The target here is a cupredoxin domain-containing protein from Lactobacillaceae, and the binder is a minibinder of 81 residues. The site poses a mixed chemical problem. Flexible, greasy methionine side chains dominate it, but acidic residues and exposed backbone polar groups lie among them. A binder must cover the sulfur-rich surface without leaving those polar groups unsatisfied. Nothing here was measured at the bench: the structures and the effects of every mutation are computed.

Target: MKLSALFHKTPKATIKDGQQTAHITVGEKGYEPATIELTANTSIKLVFNRTNDSMCMARVQGEHPAFDVELPLNQDVVVTLDGLTPGTYQYHCGMNMFHGQLVVK

Starting binder: MKKKQYKYFKEQMKLQYKKYKGNPKKFYKYFKRFLRQLLKQKPYISRKFILFMLKIMRKFFKKDGKYFKKFKRFERLLLKR

Backbone model:
Amino acid sequence: MKLSALFHKTPKATIKDGQQTAHITVGEKGYEPATIELTANTSIKLVFNRTNDSMCMARVQGEHPAFDVELPLNQDVVVTLDGLTPGTYQYHCGMNMFHGQLVVK
Amino acid sequence: MKKKQYKYFKEQMKLQYKKYKGNPKKFYKYFKRFLRQLLKQKPYISRKFILFMLKIMRKFFKKDGKYFKKFKRFERLLLKR
Repeated sequence: MKLSALFHKTPKATIKDGQQTAHITVGEKGYEPATIELTANTSIKLVFNRTNDSMCMARVQGEHPAFDVELPLNQDVVVTLDGLTPGTYQYHCGMNMFHGQLVVK
Repeated sequence: MKKKQYKYFKEQMKLQYKKYKGNPKKFYKYFKRFLRQLLKQKPYISRKFILFMLKIMRKFFKKDGKYFKKFKRFERLLLKR
């Protein structure tokens, strides 16, 4: 068992006034955190901040739910998702090389 | 391998080339850094997609010639994995 496994928990979004907010750094290792736990049936704000100038990271894309948003360097970009039911949802970079996961409970 | 990803790469390469217009050294350094990062994080990238990226990149280095030669070394590293 790796020592790091003892401290690893899926990060949870912050809930305030019935809205969940999750901050995601788009860096050299991809999306950080790459997996985020969310509460179902609430409004969700994903706040992306891109520090990696790789062309792969210039856009973040999801299919279900659908979104395709430009990420300028070193700027917060908000993607709002509403009414997600329990399940696992994926998003990725423009080249579909780096992935992020939303675990909705 | 999806048509959408190929189109995205081509469009992004045009934007990066335009950003570094007149400076092929900086454009090559950017692309080299991009490939190095991609290989570190995604070692399973398909050979077909790698060959496509190299084909598109060739269009942007034909004028200079020398940076395409440097890029061919990275091609061999990519394909040996």

On the target, Met55 sits in a short helix, Met95 and Met97 in a loop, Asp53 and Glu28 in two other loops, and Phe98 at the start of a strand. The starting binder meets them mainly with helices 1 and 2. Its Tyr8, Phe9, Gln12 and Met13 gather around Met55, Tyr30 and Arg33 engage Asp53, and Phe34 lies against Met55 and Met95. Leu38 and Ile45 cover Met97, while Gln41 rests on Phe98. This is the first working design.

## Met13Phe with Ile45Trp

The predicted effect of Met13Phe and Ile45Trp on binding is negative, so the working design stays as it was. In helix 1, Met13 lies against the target's Met55; Phe13 only grazes it. In the loop after helix 2, Ile45 covers Met97, and Trp45 reaches both Met95 and Met97. The stiffer ring at position 13 may suit Met55 less well than a flexible methionine, but the pair does not show which mutation costs more.

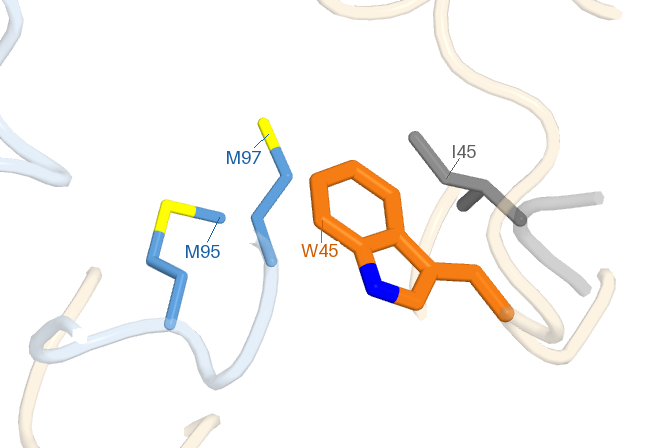
Ile45Trp beside the target's Met95 and Met97, with the old side chain in gray, the new one in orange and the target's residues in blue. In every panel, a dashed line is a polar contact in that particular model; a bond that most other predictions lack is treated as absent in the text.

## Lys4Ser with Ile45Val

The Lys4Ser and Ile45Val mutations are predicted to compromise affinity for the target, and the working design is kept. Lys4, near the start of helix 1, makes slight contact with the target's Gln61 and Glu63, and Ser4 has no steady contact. Val45 keeps only a light touch on Met97, where Ile45 sat firmly. Losing a positive charge near Glu63 could plausibly hurt, though this mutant cannot separate that from the trimmed side chain at 45.

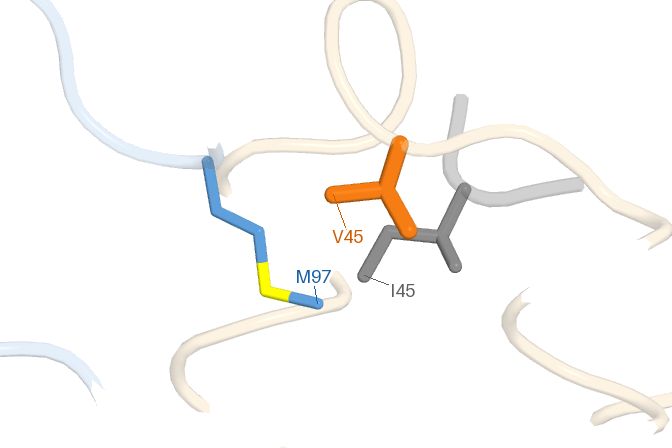
Ile45Val beside the target's Met97.

## Phe34Gln

Here is the computed call for Phe34Gln: binding is flat, and the working design does not change. In helix 2, Phe34 lies against the target's Met55 and Met95. Gln34 gives up Met95, but its side chain hydrogen-bonds to the backbone of Asp53 and Met55 and also contacts Ser54. The pose shifts: Gln5, Leu38 and Pro43 gain contacts, while Phe9, Gln12 and Tyr30 lose some. New polar contacts may roughly repay the lost greasy ones.

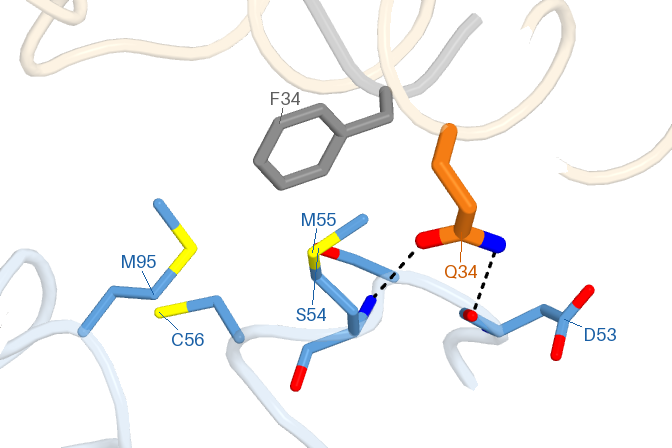
Phe34Gln among the target's Asp53, Ser54, Met55, Cys56 and Met95.

## Gln5Ser with Met53Asn

On the matter of Gln5Ser and Met53Asn, predicted binding suffers badly, and the working design stands. Gln5 in helix 1 covers the target's Met95 and Asn96, and Met53 in helix 3 reaches Met95 from another side. The mutant's pose is too uncertain for its contacts to be read. Both replacements are smaller and polar, so weaker cover over Met95 is a reasonable suspicion, with the blame undivided.

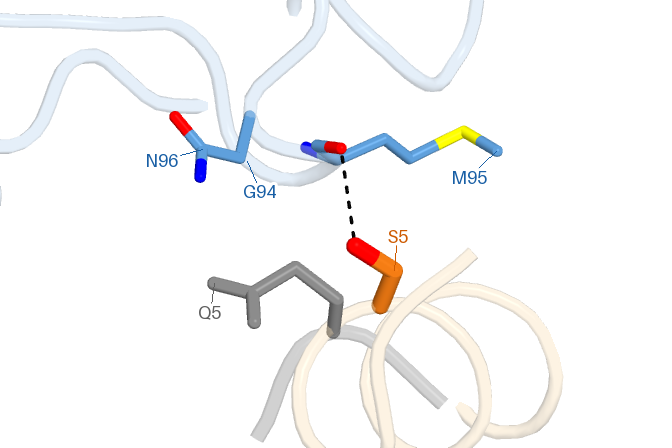
Gln5Ser near the target's Gly94, Met95 and Asn96.

## Tyr8Trp

Tyr8Trp leaves the binder a much weaker binder by prediction, so Tyr8 stays in the working design. This helix 1 residue is central: its side chain hydrogen-bonds to the backbone of the target's Met55 and lies against Met55, Arg59, Gly94 and Met95. With Trp8 the model does not settle on a trustworthy placement. Tryptophan is bulkier and lacks the tyrosine hydroxyl, which probably makes it a poor substitute in so crowded a spot.

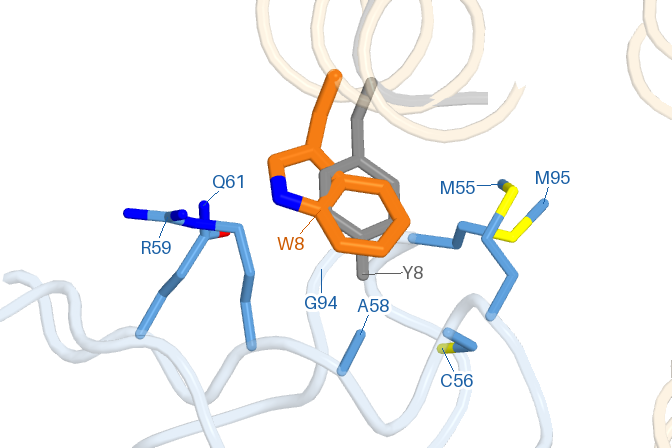
Tyr8Trp among the target's Met55, Cys56, Ala58, Arg59, Gln61, Gly94 and Met95.

## Gln12Leu

The Gln12Leu variant is thought to leave this binder far less able to bind the target, and the working design keeps Gln12. One turn along helix 1 from Tyr8, Gln12 lies against the target's Met55. Leucine is similar in size and greasy, so it might be expected to suit a methionine, yet the mutant gives no dependable pose. The known contacts do not explain the size of the loss.

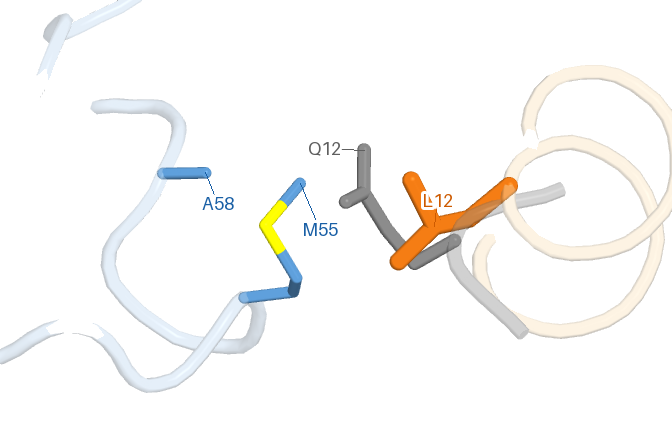
Gln12Leu near the target's Met55 and Ala58.

## Arg33Gln with Phe34Tyr

The predicted effect of Arg33Gln and Phe34Tyr on binding is strongly negative, and neither is carried forward. These neighbors in helix 2 do different jobs: Arg33 forms a salt bridge with the target's Asp53, while Phe34 covers Met55 and Met95. Where the new side chains settle is unclear. Glutamine has no charge with which to answer Asp53, a likely cost, but the tyrosine next door could be just as responsible.

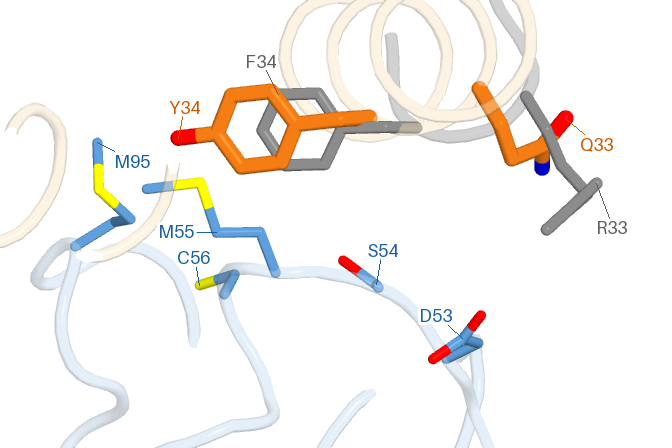
Arg33Gln and Phe34Tyr near the target's Asp53, Ser54, Met55, Cys56 and Met95.

## Phe34Tyr

The Phe34Tyr mutation, now alone, is predicted to compromise affinity for the target severely, and the working design retains Phe34. It is therefore enough by itself to cause a large loss, though Arg33Gln may still have added harm in the pair. Phe34 sits on the target's Met55 and Met95; no reliable contacts can be assigned to Tyr34. The added hydroxyl makes the ring longer and more polar, which may not fit here, whereas the slimmer glutamine was tolerated.

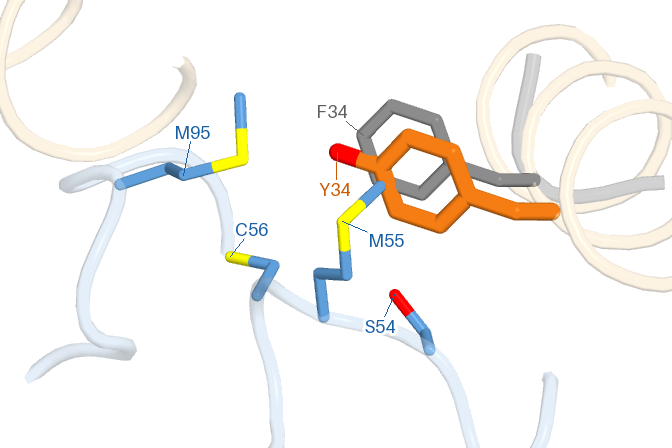
Phe34Tyr near the target's Ser54, Met55, Cys56 and Met95.

## Phe9Gln with Gln41Asn

Here is the computed call for Phe9Gln and Gln41Asn: binding is sharply down, and the working design is unchanged. Phe9 in helix 1 lies against the target's Met55 and Met95, and Gln41 near the end of helix 2 rests on Phe98. The modelled pose is too doubtful to show what replaces these contacts. Exchanging an aromatic ring for a polar amide between two methionines is a likely cost, but the mutations are not separated.

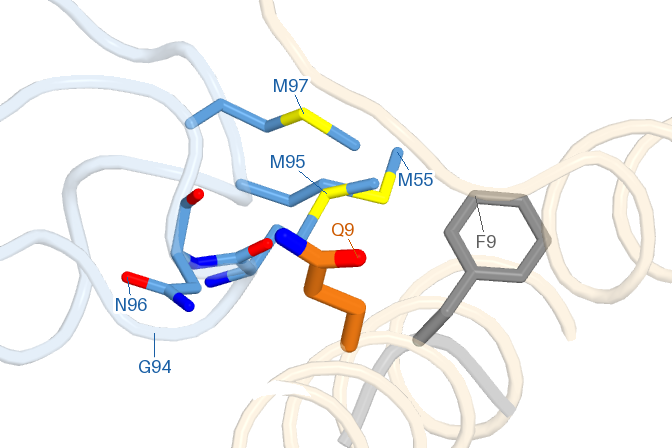
Phe9Gln, laid onto the earlier design's pose, near the target's Met55, Gly94, Met95, Asn96 and Met97.

## Ile45Val

On the matter of Ile45Val alone, predicted binding improves, and Val45 enters the working design. Ile45 covers the target's Met97, while Val45 has no steady contact in this model, so the contacts do not account for the gain. The result does recast the earlier pair with Lys4Ser: since Ile45Val helps by itself, Lys4Ser is the likely source of that loss.

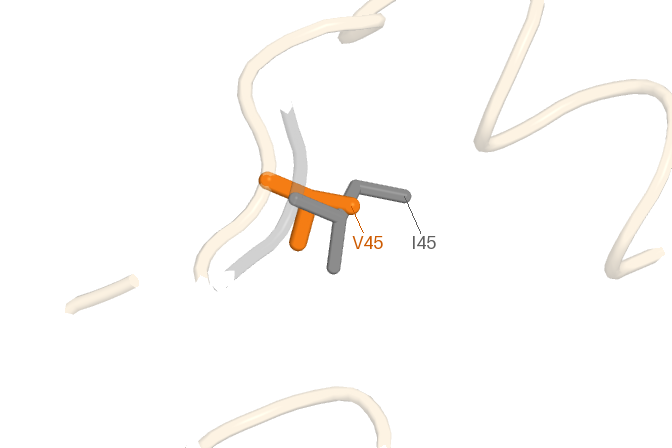
Ile45Val, with the old binder laid onto the new pose and no target residue close enough to be drawn.

## Lys40Arg with Phe71Leu

Lys40Arg and Phe71Leu leave the binder a weaker binder by prediction, so the working design moves no further. Lys40, in helix 2, has no steady target contact; Arg40 forms a salt bridge with the target's Glu28. Position 71, in helix 4, touches nothing on the target before or after. Meanwhile Tyr8 loses hydrogen bonds to the backbone of Cys56 and Arg59. That loss may outweigh the new salt bridge, though which mutation provokes it is unknown.

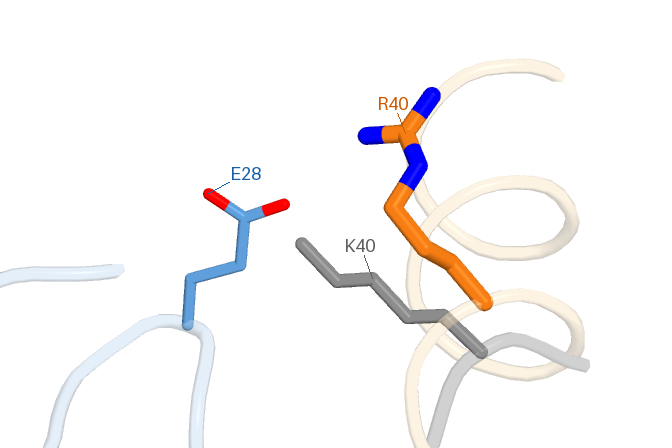
Lys40Arg beside the target's Glu28, with the old binder laid onto the new pose.

## Gln41Asn with Tyr44Lys

The Gln41Asn and Tyr44Lys variant is thought to leave this binder better able to bind the target, and both mutations join the working design. Gln41 rests on the target's Met97 and Phe98. Asn41 keeps Phe98, reaches Lys29, and hydrogen-bonds through its side chain to the backbone of Glu28. Tyr44, in the loop, has no steady contact, and Lys44 only skims Asn96 and Met97. Tyr30, Gln37 and Lys40 also gain contacts, the last a salt bridge with Glu28. The new polar contacts around Glu28 plausibly help, but credit belongs to the pair.

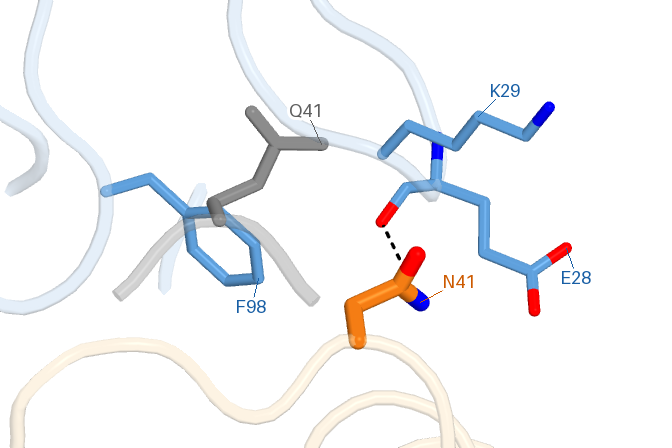
Gln41Asn beside the target's Glu28, Lys29 and Phe98, with the old binder laid onto the new pose.

## Gln12Ser with Phe34Gln

The predicted effect of Gln12Ser and Phe34Gln on binding is strongly negative, and the working design keeps both original residues. Ser12 still contacts the target's Met55. Gln34 contacts Ser54 and Met55 and hydrogen-bonds to the Met55 backbone, but gives up Met95. Elsewhere, Lys4 loses a salt bridge with Asp68, Gln5 loses Asn96, and Tyr30 loses its hydrogen bond to the Asp53 backbone. These scattered losses may explain the drop. Phe34Gln was neutral in the starting design, but the background has changed, so Gln12Ser cannot be blamed alone.

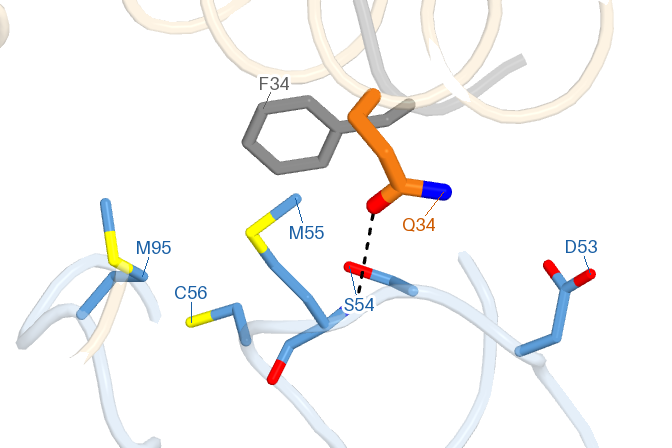
Phe34Gln among the target's Asp53, Ser54, Met55, Cys56 and Met95.

## Asn41Ile

The Asn41Ile mutation is predicted to compromise affinity for the target, so Asn41 remains. Asn41 hydrogen-bonds to the backbone of the target's Glu28 and lies against Lys29 and Phe98. Ile41 keeps Phe98 and gains Met97, but loses the other contacts, and Gln37 comes away from Glu28. Isoleucine has no polar group in its side chain to replace that hydrogen bond, a likely reason for the loss.

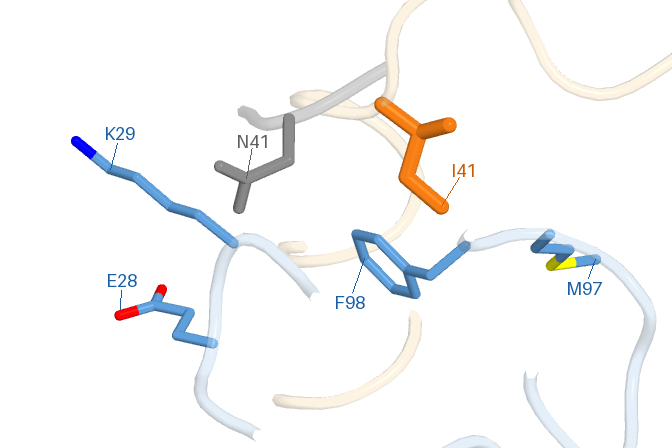
Asn41Ile among the target's Glu28, Lys29, Met97 and Phe98.

## Phe27Leu

Here is the computed call for Phe27Leu: binding is up, and Leu27 enters the working design. Position 27, in helix 2, has no steady contact with the target as either residue. Gln5 even loses its contact with the target's Asn96, and Lys40 its salt bridge with Glu28. The interface offers no explanation for the gain.

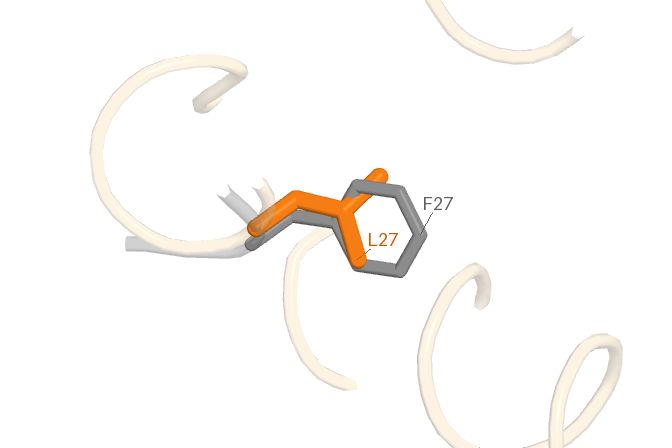
Phe27Leu, with no target residue close enough to be drawn.

## Asn41Tyr

On the matter of Asn41Tyr, predicted binding is unaffected, and the working design keeps Asn41. Tyr41 holds the target's Lys29 and Phe98, adds contact with Glu28 and still hydrogen-bonds to that residue. Its ring is much larger than asparagine, but it too brings a polar group, which may be why it holds level where isoleucine did not.

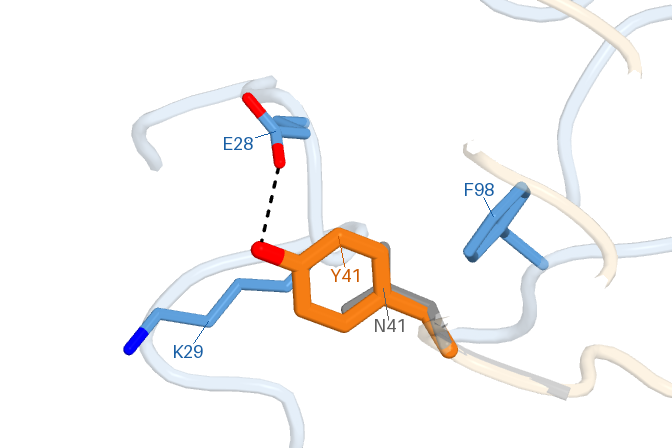
Asn41Tyr beside the target's Glu28, Lys29 and Phe98.

## What this target wants from a binder

The best design overall is the last working design, carrying Phe27Leu, Gln41Asn, Tyr44Lys and Ile45Val. It is predicted to bind far better than the starting binder.

Final binder: MKKKQYKYFKEQMKLQYKKYKGNPKKLYKYFKRFLRQLLKNKPKVSRKFILFMLKIMRKFFKKDGKYFKKFKRFERLLLKR

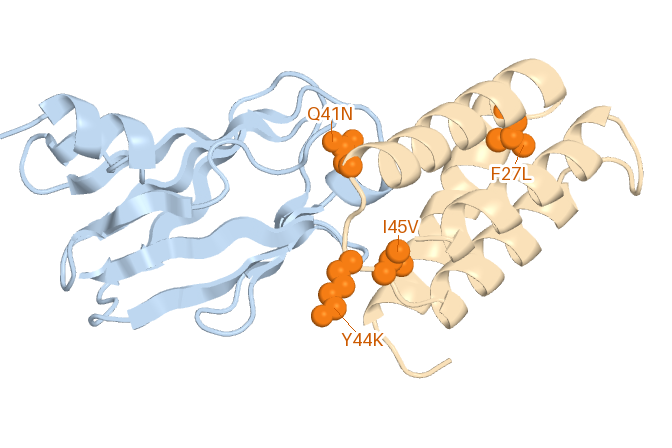
The whole final complex, with the target in pale blue, the binder in pale orange, and the side chains that differ from the start as orange spheres.

The predictions favor a greasy surface with polar contacts placed at particular points. Tyr8 anchors the center, pairing an aromatic ring with hydrogen bonds to the target's backbone around Met55 to Arg59; tryptophan is a poor replacement. Phe9 and Met13 give nonpolar cover to Met55, and are best kept, though each was changed only alongside another residue. Gln12 also looks worth keeping: leucine fails there alone, and serine fails in a pair.

At position 34, phenylalanine is the safe choice. Tyrosine is strongly disfavored, while glutamine is neutral in one background and part of a large loss in another. Beside it, the positive charge of Arg33 suits the target's Asp53, although its removal was never tested alone. Lys4 is likewise worth keeping near Asp68, on indirect evidence.

Position 41 wants a side chain that can hydrogen-bond at Glu28 while resting against Lys29 and Phe98. Asparagine and tyrosine serve about equally, and isoleucine is worse. Position 45 favors valine over isoleucine, and tryptophan there has appeared only in a losing pair. An added salt bridge to Glu28 is no guarantee of a gain, and Phe27Leu shows that a helpful change can lie away from the interface, for reasons the contacts do not reveal.